User: This site poses a mixed problem: strands offer nonpolar and aromatic surface, while basic and acidic groups crowd around it. A binder has to cover the first without leaving the second unpaired. The target is a MoaD/ThiS family protein from Saprospiraceae, and the starting point is a helical minibinder of 89 residues.
Target sequence: MITIFIPTPLRRFTSDKSSVIVAARNVTEAIRQLITSHPSLSPYIYDESELIRKHVRIYLGEEDIREKQGTDTLLKDGDELSIIPAIAGGSGLVN
Starting design: SKRLRELVNTIIGAYDNYLKPVFADNKKMQKYIGLIKQGPGSGELKKLLKLALKEAKAPKASAPDQKAALRIAKRPIRKAIEQIEKEQQ

Co-folded model of the target and the binder:
């Protein structure tokens, strides 16, 4: 079983829960299970092609999955995923 | 640099999406994050990141999502400081 932490602004779509628990073998399956259970999350996580949005980061524990196998990254029982929508083009960027 | 911008965006993302309650009573951290969002020059950004890292080591986050977000935020803070120092050489 995998714990997926939900960003605070999106908890209105998960009955105010901070996490959703899914059965999944990799990140792709985990996100699919999340969206299947909570379809209103889809526009905030997937683009129109059902690929993870460019400005959404996913962490396995402390590690960005981009530093691993991306959405093919394998998961094991007790793993924790964090969804972090990043603000694209935000004014806080360093020159 | 592109890498520095990605690191800063991760820090802001973790704060905005999970950590605001953790720092609700920490006016220093709120100030530092606000100033980081304004896009300061690299010298000021480094000072703010060091101050934010100090505040991030102190809180007692008990909720699992908050604990995970703190761990996620601390690493890119350290990496961003290192990146600025490398670019200043």
């Amino acid at each position: 079983m995998i714990t997926i932490f939900i960003p605070t602004p999106l908890r209105r779509f998960t009955s105010d829960k901070s996490s959703v628990i899914v059965a999944a073998r990799n990140v792709t399956e985990a996100i699919r299970q999340l969206i299947t259970s909570h379809p209103s999350l889809s526009p905030y996580i997937y683009d129109e092609s059902e690929l993870i949005r460019k400005h959404v980061r996913i962490y396995l524990g402390e590690e960005d999955i981009r530093e691993k196998q991306g959405t093919d990254t394998l998961l094991k029982d007790g793993d924790e995923l964090s969804i972090i929508p990043a603000i694209a083009g935000g004014s806080g960027l360093v020159n | 640099s592109k890498r520095l911008r990605e690191l800063v965006n991760t820090i802001i993302g973790a704060y905005d999406n999970y950590l605001k309650p953790v720092f609700a009573d920490n006016k220093k951290m709120q100030k530092y994050i606000g100033l980081i969002k304004q896009g300061p020059g690299s010298g000021e950004l480094k000072k703010l990141l060091k101050l934010a890292l100090k505040e991030a080591k102190a809180p007692k986050a008990s909720a699992p999502d908050q604990k995970a977000a703190l761990r996620i935020a601390k690493r890119p803070i350290r990496k961003a400081i290192e990146q600025i120092e490398k670019e200043q050489q």
How far can the comparisons be trusted?

Expert: Structures and rankings alike are computed, and no experiment stands behind them. Each candidate is compared with the incumbent, the best design so far, and replaces it only if it ranks higher.

User: Take G13M first. G13 is on the binder's helix 1 and only grazes the target's I84 and P85. What does a long nonpolar side chain do there?

Expert: The candidate ranks level with the incumbent, which stays. M13 does cover the target's R57, I84, P85 and A86, but the binder's T10 trades its packing against Y59 for a hydrogen bond to R57. The gain and the loss may roughly cancel.

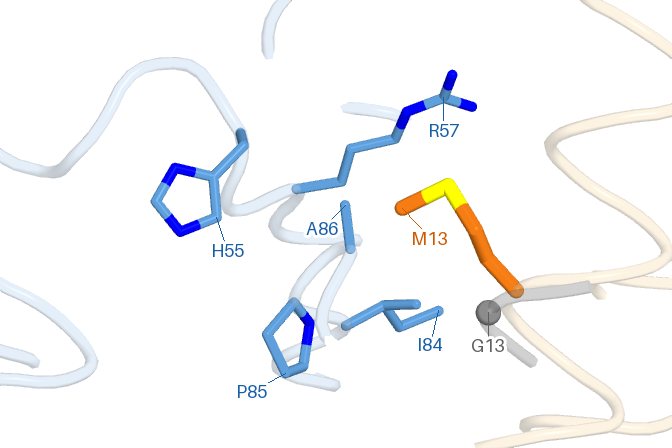
G13M, with the old side chain in gray, the new one in orange and target residues, including R57, I84 and P85, in blue. The close-ups each come from a single predicted structure, whose polar contacts are dashed; some don't hold up in repeat predictions, and the text doesn't count them.

User: Next, N17S, also on helix 1. N17 packs against the target's P7 and P85, its side chain hydrogen-bonds to the backbone of P85, and its own backbone hydrogen-bonds with T8. Does serine hold up?

Expert: It is predicted to bind far more tightly, and S17 is carried forward. The backbone hydrogen bonds with T8 and the packing on P7 remain, while the contacts with P85 go. The contacts don't explain so large a gain; perhaps a smaller polar side chain is simply easier to fit here.

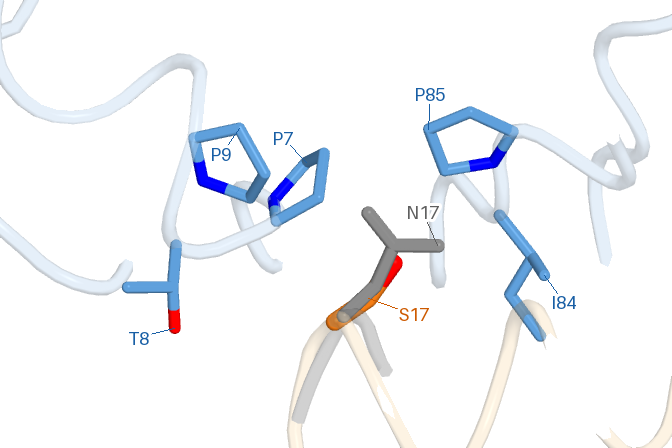
N17S beside the target's P7, T8 and P85.

User: On helix 4, D65S. D65 lies against the target's F5 and forms a salt bridge with R11. What happens without the acid?

Expert: Predicted affinity is lower, so D65 stays. S65 still touches F5 but has no charge to offer R11, and the lost salt bridge is the likely cause.

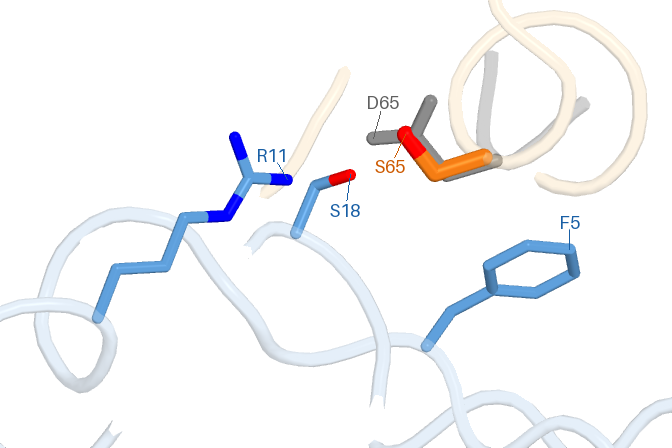
D65S near the target's F5 and R11.

User: What about A14E on helix 1? A14 makes only slight contact with the target's I84.

Expert: This candidate ranks far lower, and the incumbent is kept. The model finds no reliable placement for E14. A likely reason is that a larger, charged side chain is a poor match for nonpolar I84.

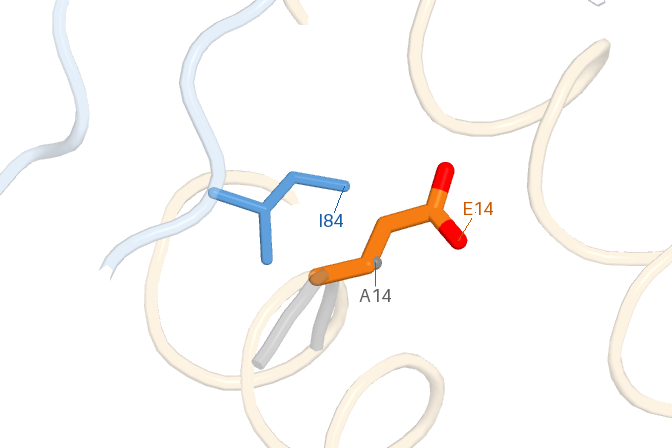
A14E near the target's I84.

User: Then I72M on helix 4, where I72 packs against the target's Y59 and I84. One nonpolar side chain replaces another.

Expert: The mutation is predicted to bind more tightly, and M72 joins the incumbent. M72 touches the same two residues, so its own contacts don't account for the gain. Elsewhere, the binder's E6 now forms salt bridges with the target's R57 and R66, which may contribute.

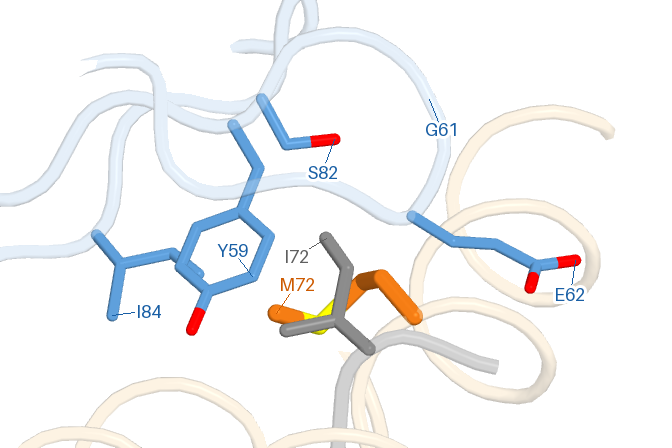
I72M over the target's Y59 and I84.

User: Now three mutations together: E6Y on helix 1, I36V on helix 2 and A68G on helix 4. E6 holds those salt bridges with R57 and R66, I36 brushes the target's L93, and A68 rests on F5.

Expert: Together they rank far lower, and none is kept. Y6 packs against R57 and R66 and hydrogen-bonds to the target's D64, and its backbone hydrogen-bonds to R57. V36 and G68 keep no steady contact. Losing the acid's pairing with two arginines may hurt, but the trio can't be separated.

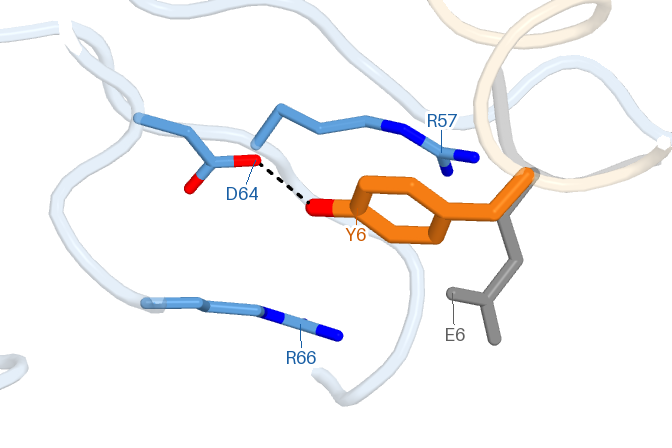
E6Y among the target's R57, D64 and R66.

User: Another trio: V8T on helix 1, with D65A and M72I on helix 4. V8 packs against the target's L93, D65 contacts F5 and pairs with R11, and M72 covers Y59 and I84.

Expert: Predicted affinity is much lower, and the incumbent stands. T8 loses its contact, A65 keeps F5 but not the salt bridge, and I72 still covers Y59 and I84. The missing acid is a plausible contributor, given D65S, though this candidate doesn't isolate it.

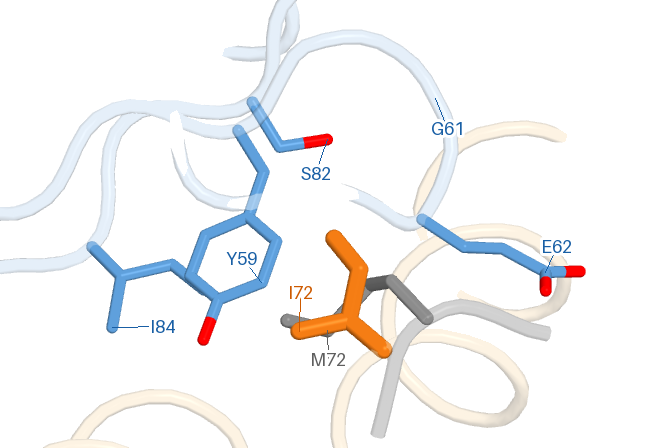
M72I over the target's Y59 and I84.

User: Try N9K on helix 1. N9 packs against the target's A86. Does a longer, basic side chain reach more?

Expert: It is predicted to bind more weakly, so N9 remains. K9 only skims H55, A86 and L93. A charged side chain probably gains little from the nonpolar surface at A86 and L93.

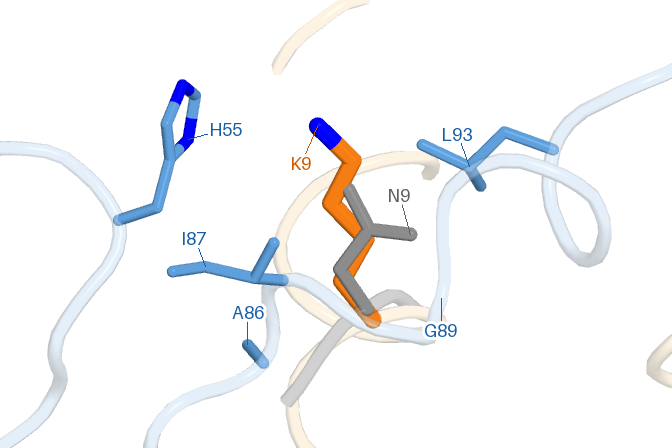
N9K near the target's H55, A86 and L93.

User: R5P changes the start of helix 1, where R5 packs against the target's V94.

Expert: There is no real change in rank, and R5 is retained. P5 has no steady contact with the target, so the touch on V94 seems to contribute little.

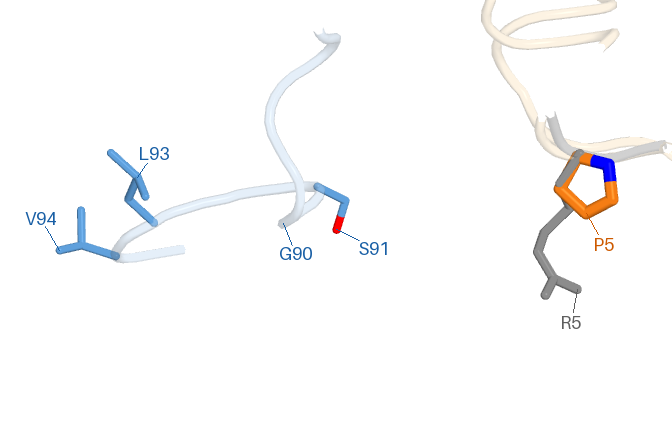
R5P near the target's L93 and V94.

User: T10I is next, on helix 1. T10 packs against the target's R57 and Y59. What if it becomes fully nonpolar?

Expert: The candidate ranks higher, and I10 is carried forward. It touches the same pair, although E6 gives up its salt bridge with R66 and keeps the one with R57. A larger nonpolar side chain probably suits the aromatic ring of Y59 better.

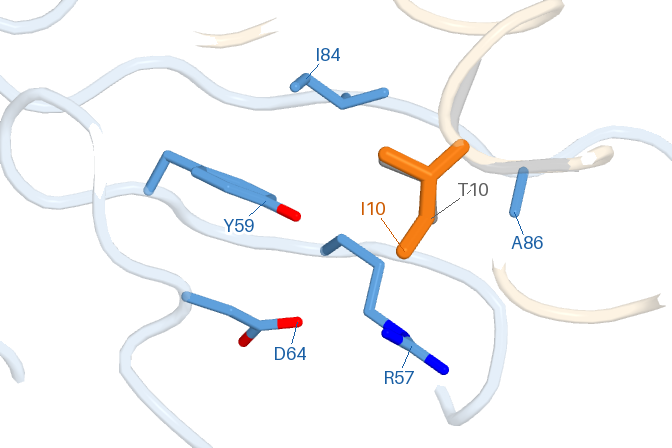
T10I against the target's R57 and Y59.

User: And P59A, in a loop of the binder with no steady contact with the target?

Expert: Predicted affinity is essentially unchanged, and P59 stays. A59 makes no steady contact either, which fits a position away from the interface.

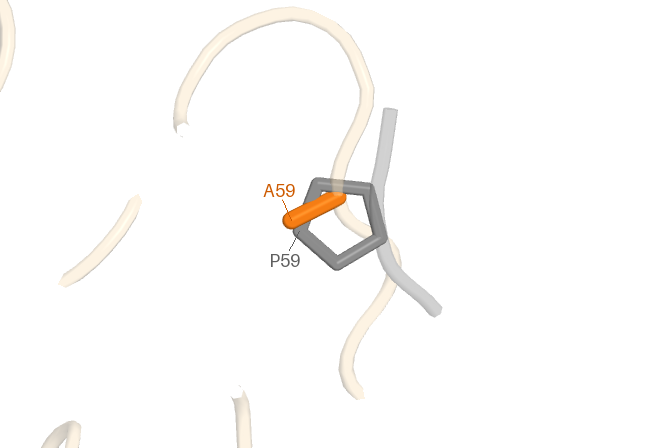
P59A in a binder loop, with no target residue close enough to be drawn.

User: Back to helix 4 with A68M. A68 packs against the target's F5. Would more nonpolar bulk cover it better?

Expert: It ranks lower, and A68 is kept. M68 reaches F5, G61 and E80, and the binder's M72 now touches E62, but R75 loses its salt bridge with E62. Nonpolar bulk beside acidic E80, along with that lost pairing, may outweigh the added contact.

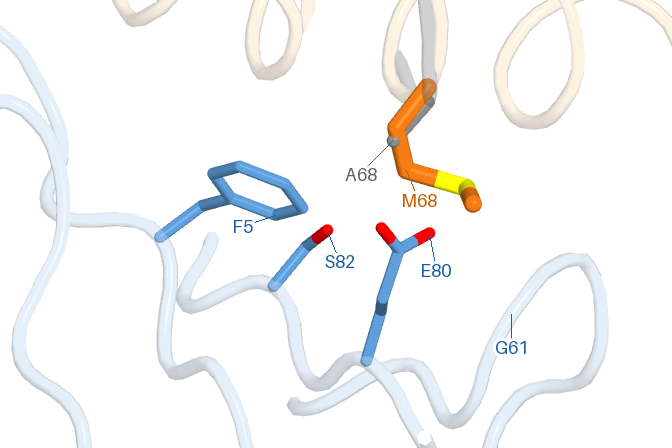
A68M near the target's F5, G61 and E80.

User: Here are three at once: K31E on helix 2, with M72I and P76V on helix 4. K31 has no steady contact, M72 covers the target's Y59 and I84, and P76 scarcely meets Y59.

Expert: This set is predicted to bind more tightly, and all three are carried forward, returning position 72 to its original isoleucine. I72 keeps Y59 and I84, V76 now packs against Y59, and E31 still touches nothing steadily. The new nonpolar contact on Y59 may help, but the mutations came together, so none earns the credit alone.

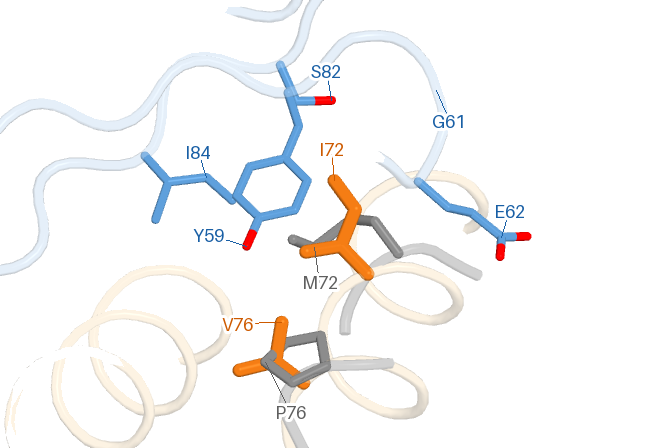
M72I and P76V around the target's Y59 and I84.

User: Position 68 again, with A68Q. A68 still rests on the target's F5. Does a long polar side chain fare differently?

Expert: It ranks about even with the incumbent, which keeps A68. Q68 packs on F5 and G61, and its side chain hydrogen-bonds to the backbone of G61. Burying a polar side chain may cost about what that bond returns.

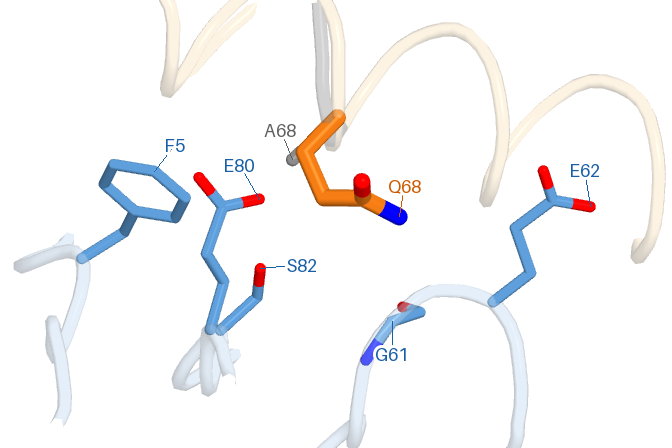
A68Q near the target's F5 and G61.

User: K2R, at the start of helix 1? K2 sits close to the target's K54, like charge facing like.

Expert: The prediction barely moves, and K2 stays. R2 leaves the same repulsion in place, which may be why little changes, although the binder's V8 now packs on V94.

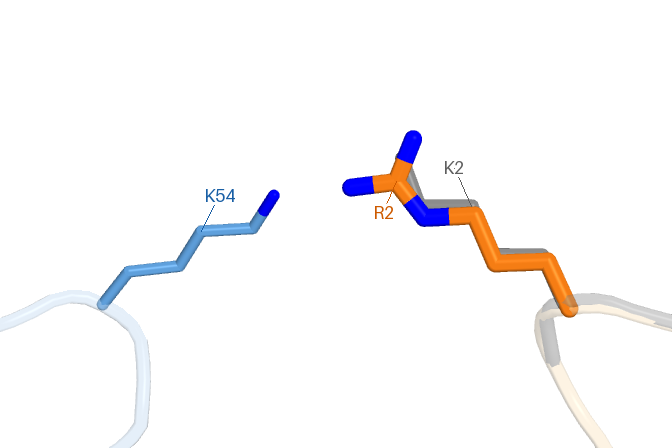
K2R facing the target's K54.

User: Consider Y18L on helix 1. Y18 packs against the target's F5, I6, P7 and I83, and its side chain hydrogen-bonds to the backbone of F5 and I83.

Expert: Predicted affinity is lower, so Y18 remains. L18 packs only on P7, though the binder's S17 picks up P85. Leucine is nonpolar but has neither an aromatic ring nor a hydroxyl, so it can't replace those hydrogen bonds.

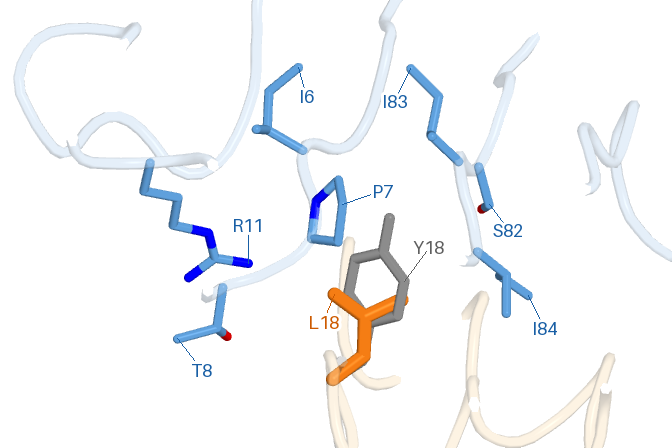
Y18L near the target's I6, P7 and I83.

User: And N9Q on helix 1, where N9 packs against the target's A86?

Expert: It ranks level, and the incumbent is unchanged. Q9 spreads over A86, I87 and A88, and the binder's R71 gains a salt bridge with E80. Those extra contacts bring no predicted gain, and they don't show why.

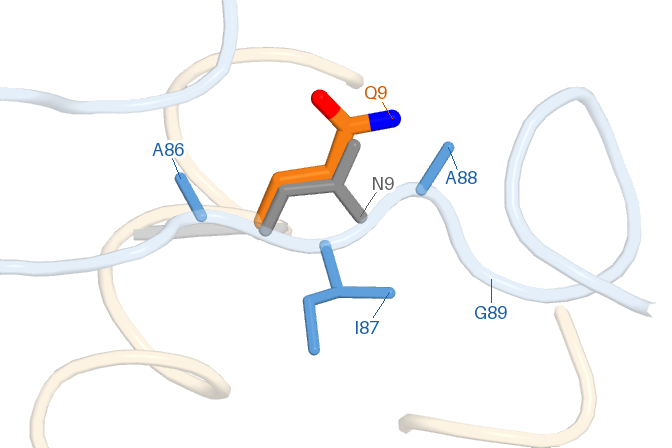
N9Q along the target's A86, I87 and A88.

User: Which design stands at the end?

Expert: The incumbent that took on K31E, M72I and P76V. It differs from the start by T10I, N17S, K31E and P76V, and is predicted to bind far more tightly.
Final design: SKRLRELVNIIIGAYDSYLKPVFADNKKMQEYIGLIKQGPGSGELKKLLKLALKEAKAPKASAPDQKAALRIAKRVIRKAIEQIEKEQQ

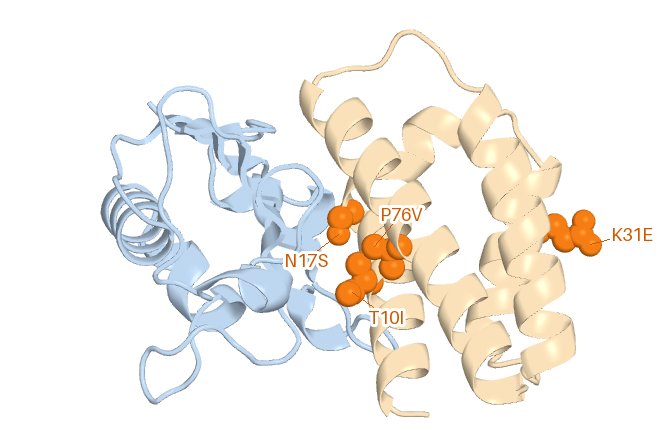
The whole final complex, with the target in pale blue, the binder in pale orange and the changed side chains as orange spheres.

User: So what does this target want from a binder?

Expert: The predictions favor nonpolar side chains over the target's Y59 and I84. Isoleucine beats threonine at position 10, and either isoleucine or methionine serves at 72, with the choice unsettled. Valine at 76 looks promising, but was only tested in company.

Around F5, they favor keeping Y18, whose ring and hydroxyl leucine can't replace, and a small residue at 68, where methionine ranks lower and glutamine merely breaks even. Serine is strongly preferred to asparagine at 17, for reasons the contacts leave open.

Charges should meet their opposites. D65 opposite R11 is the clearest case. E6 near R57 looks useful, but was replaced only as part of a trio. R71 and R75 pair with E62, and K79 with E67, though none of these was mutated.

What to avoid is charge against nonpolar surface: glutamate at 14 near I84, or lysine at 9 near A86. Positions 2, 5, 13 and 59 tolerated the single changes tried, so they look like poor places to seek large gains.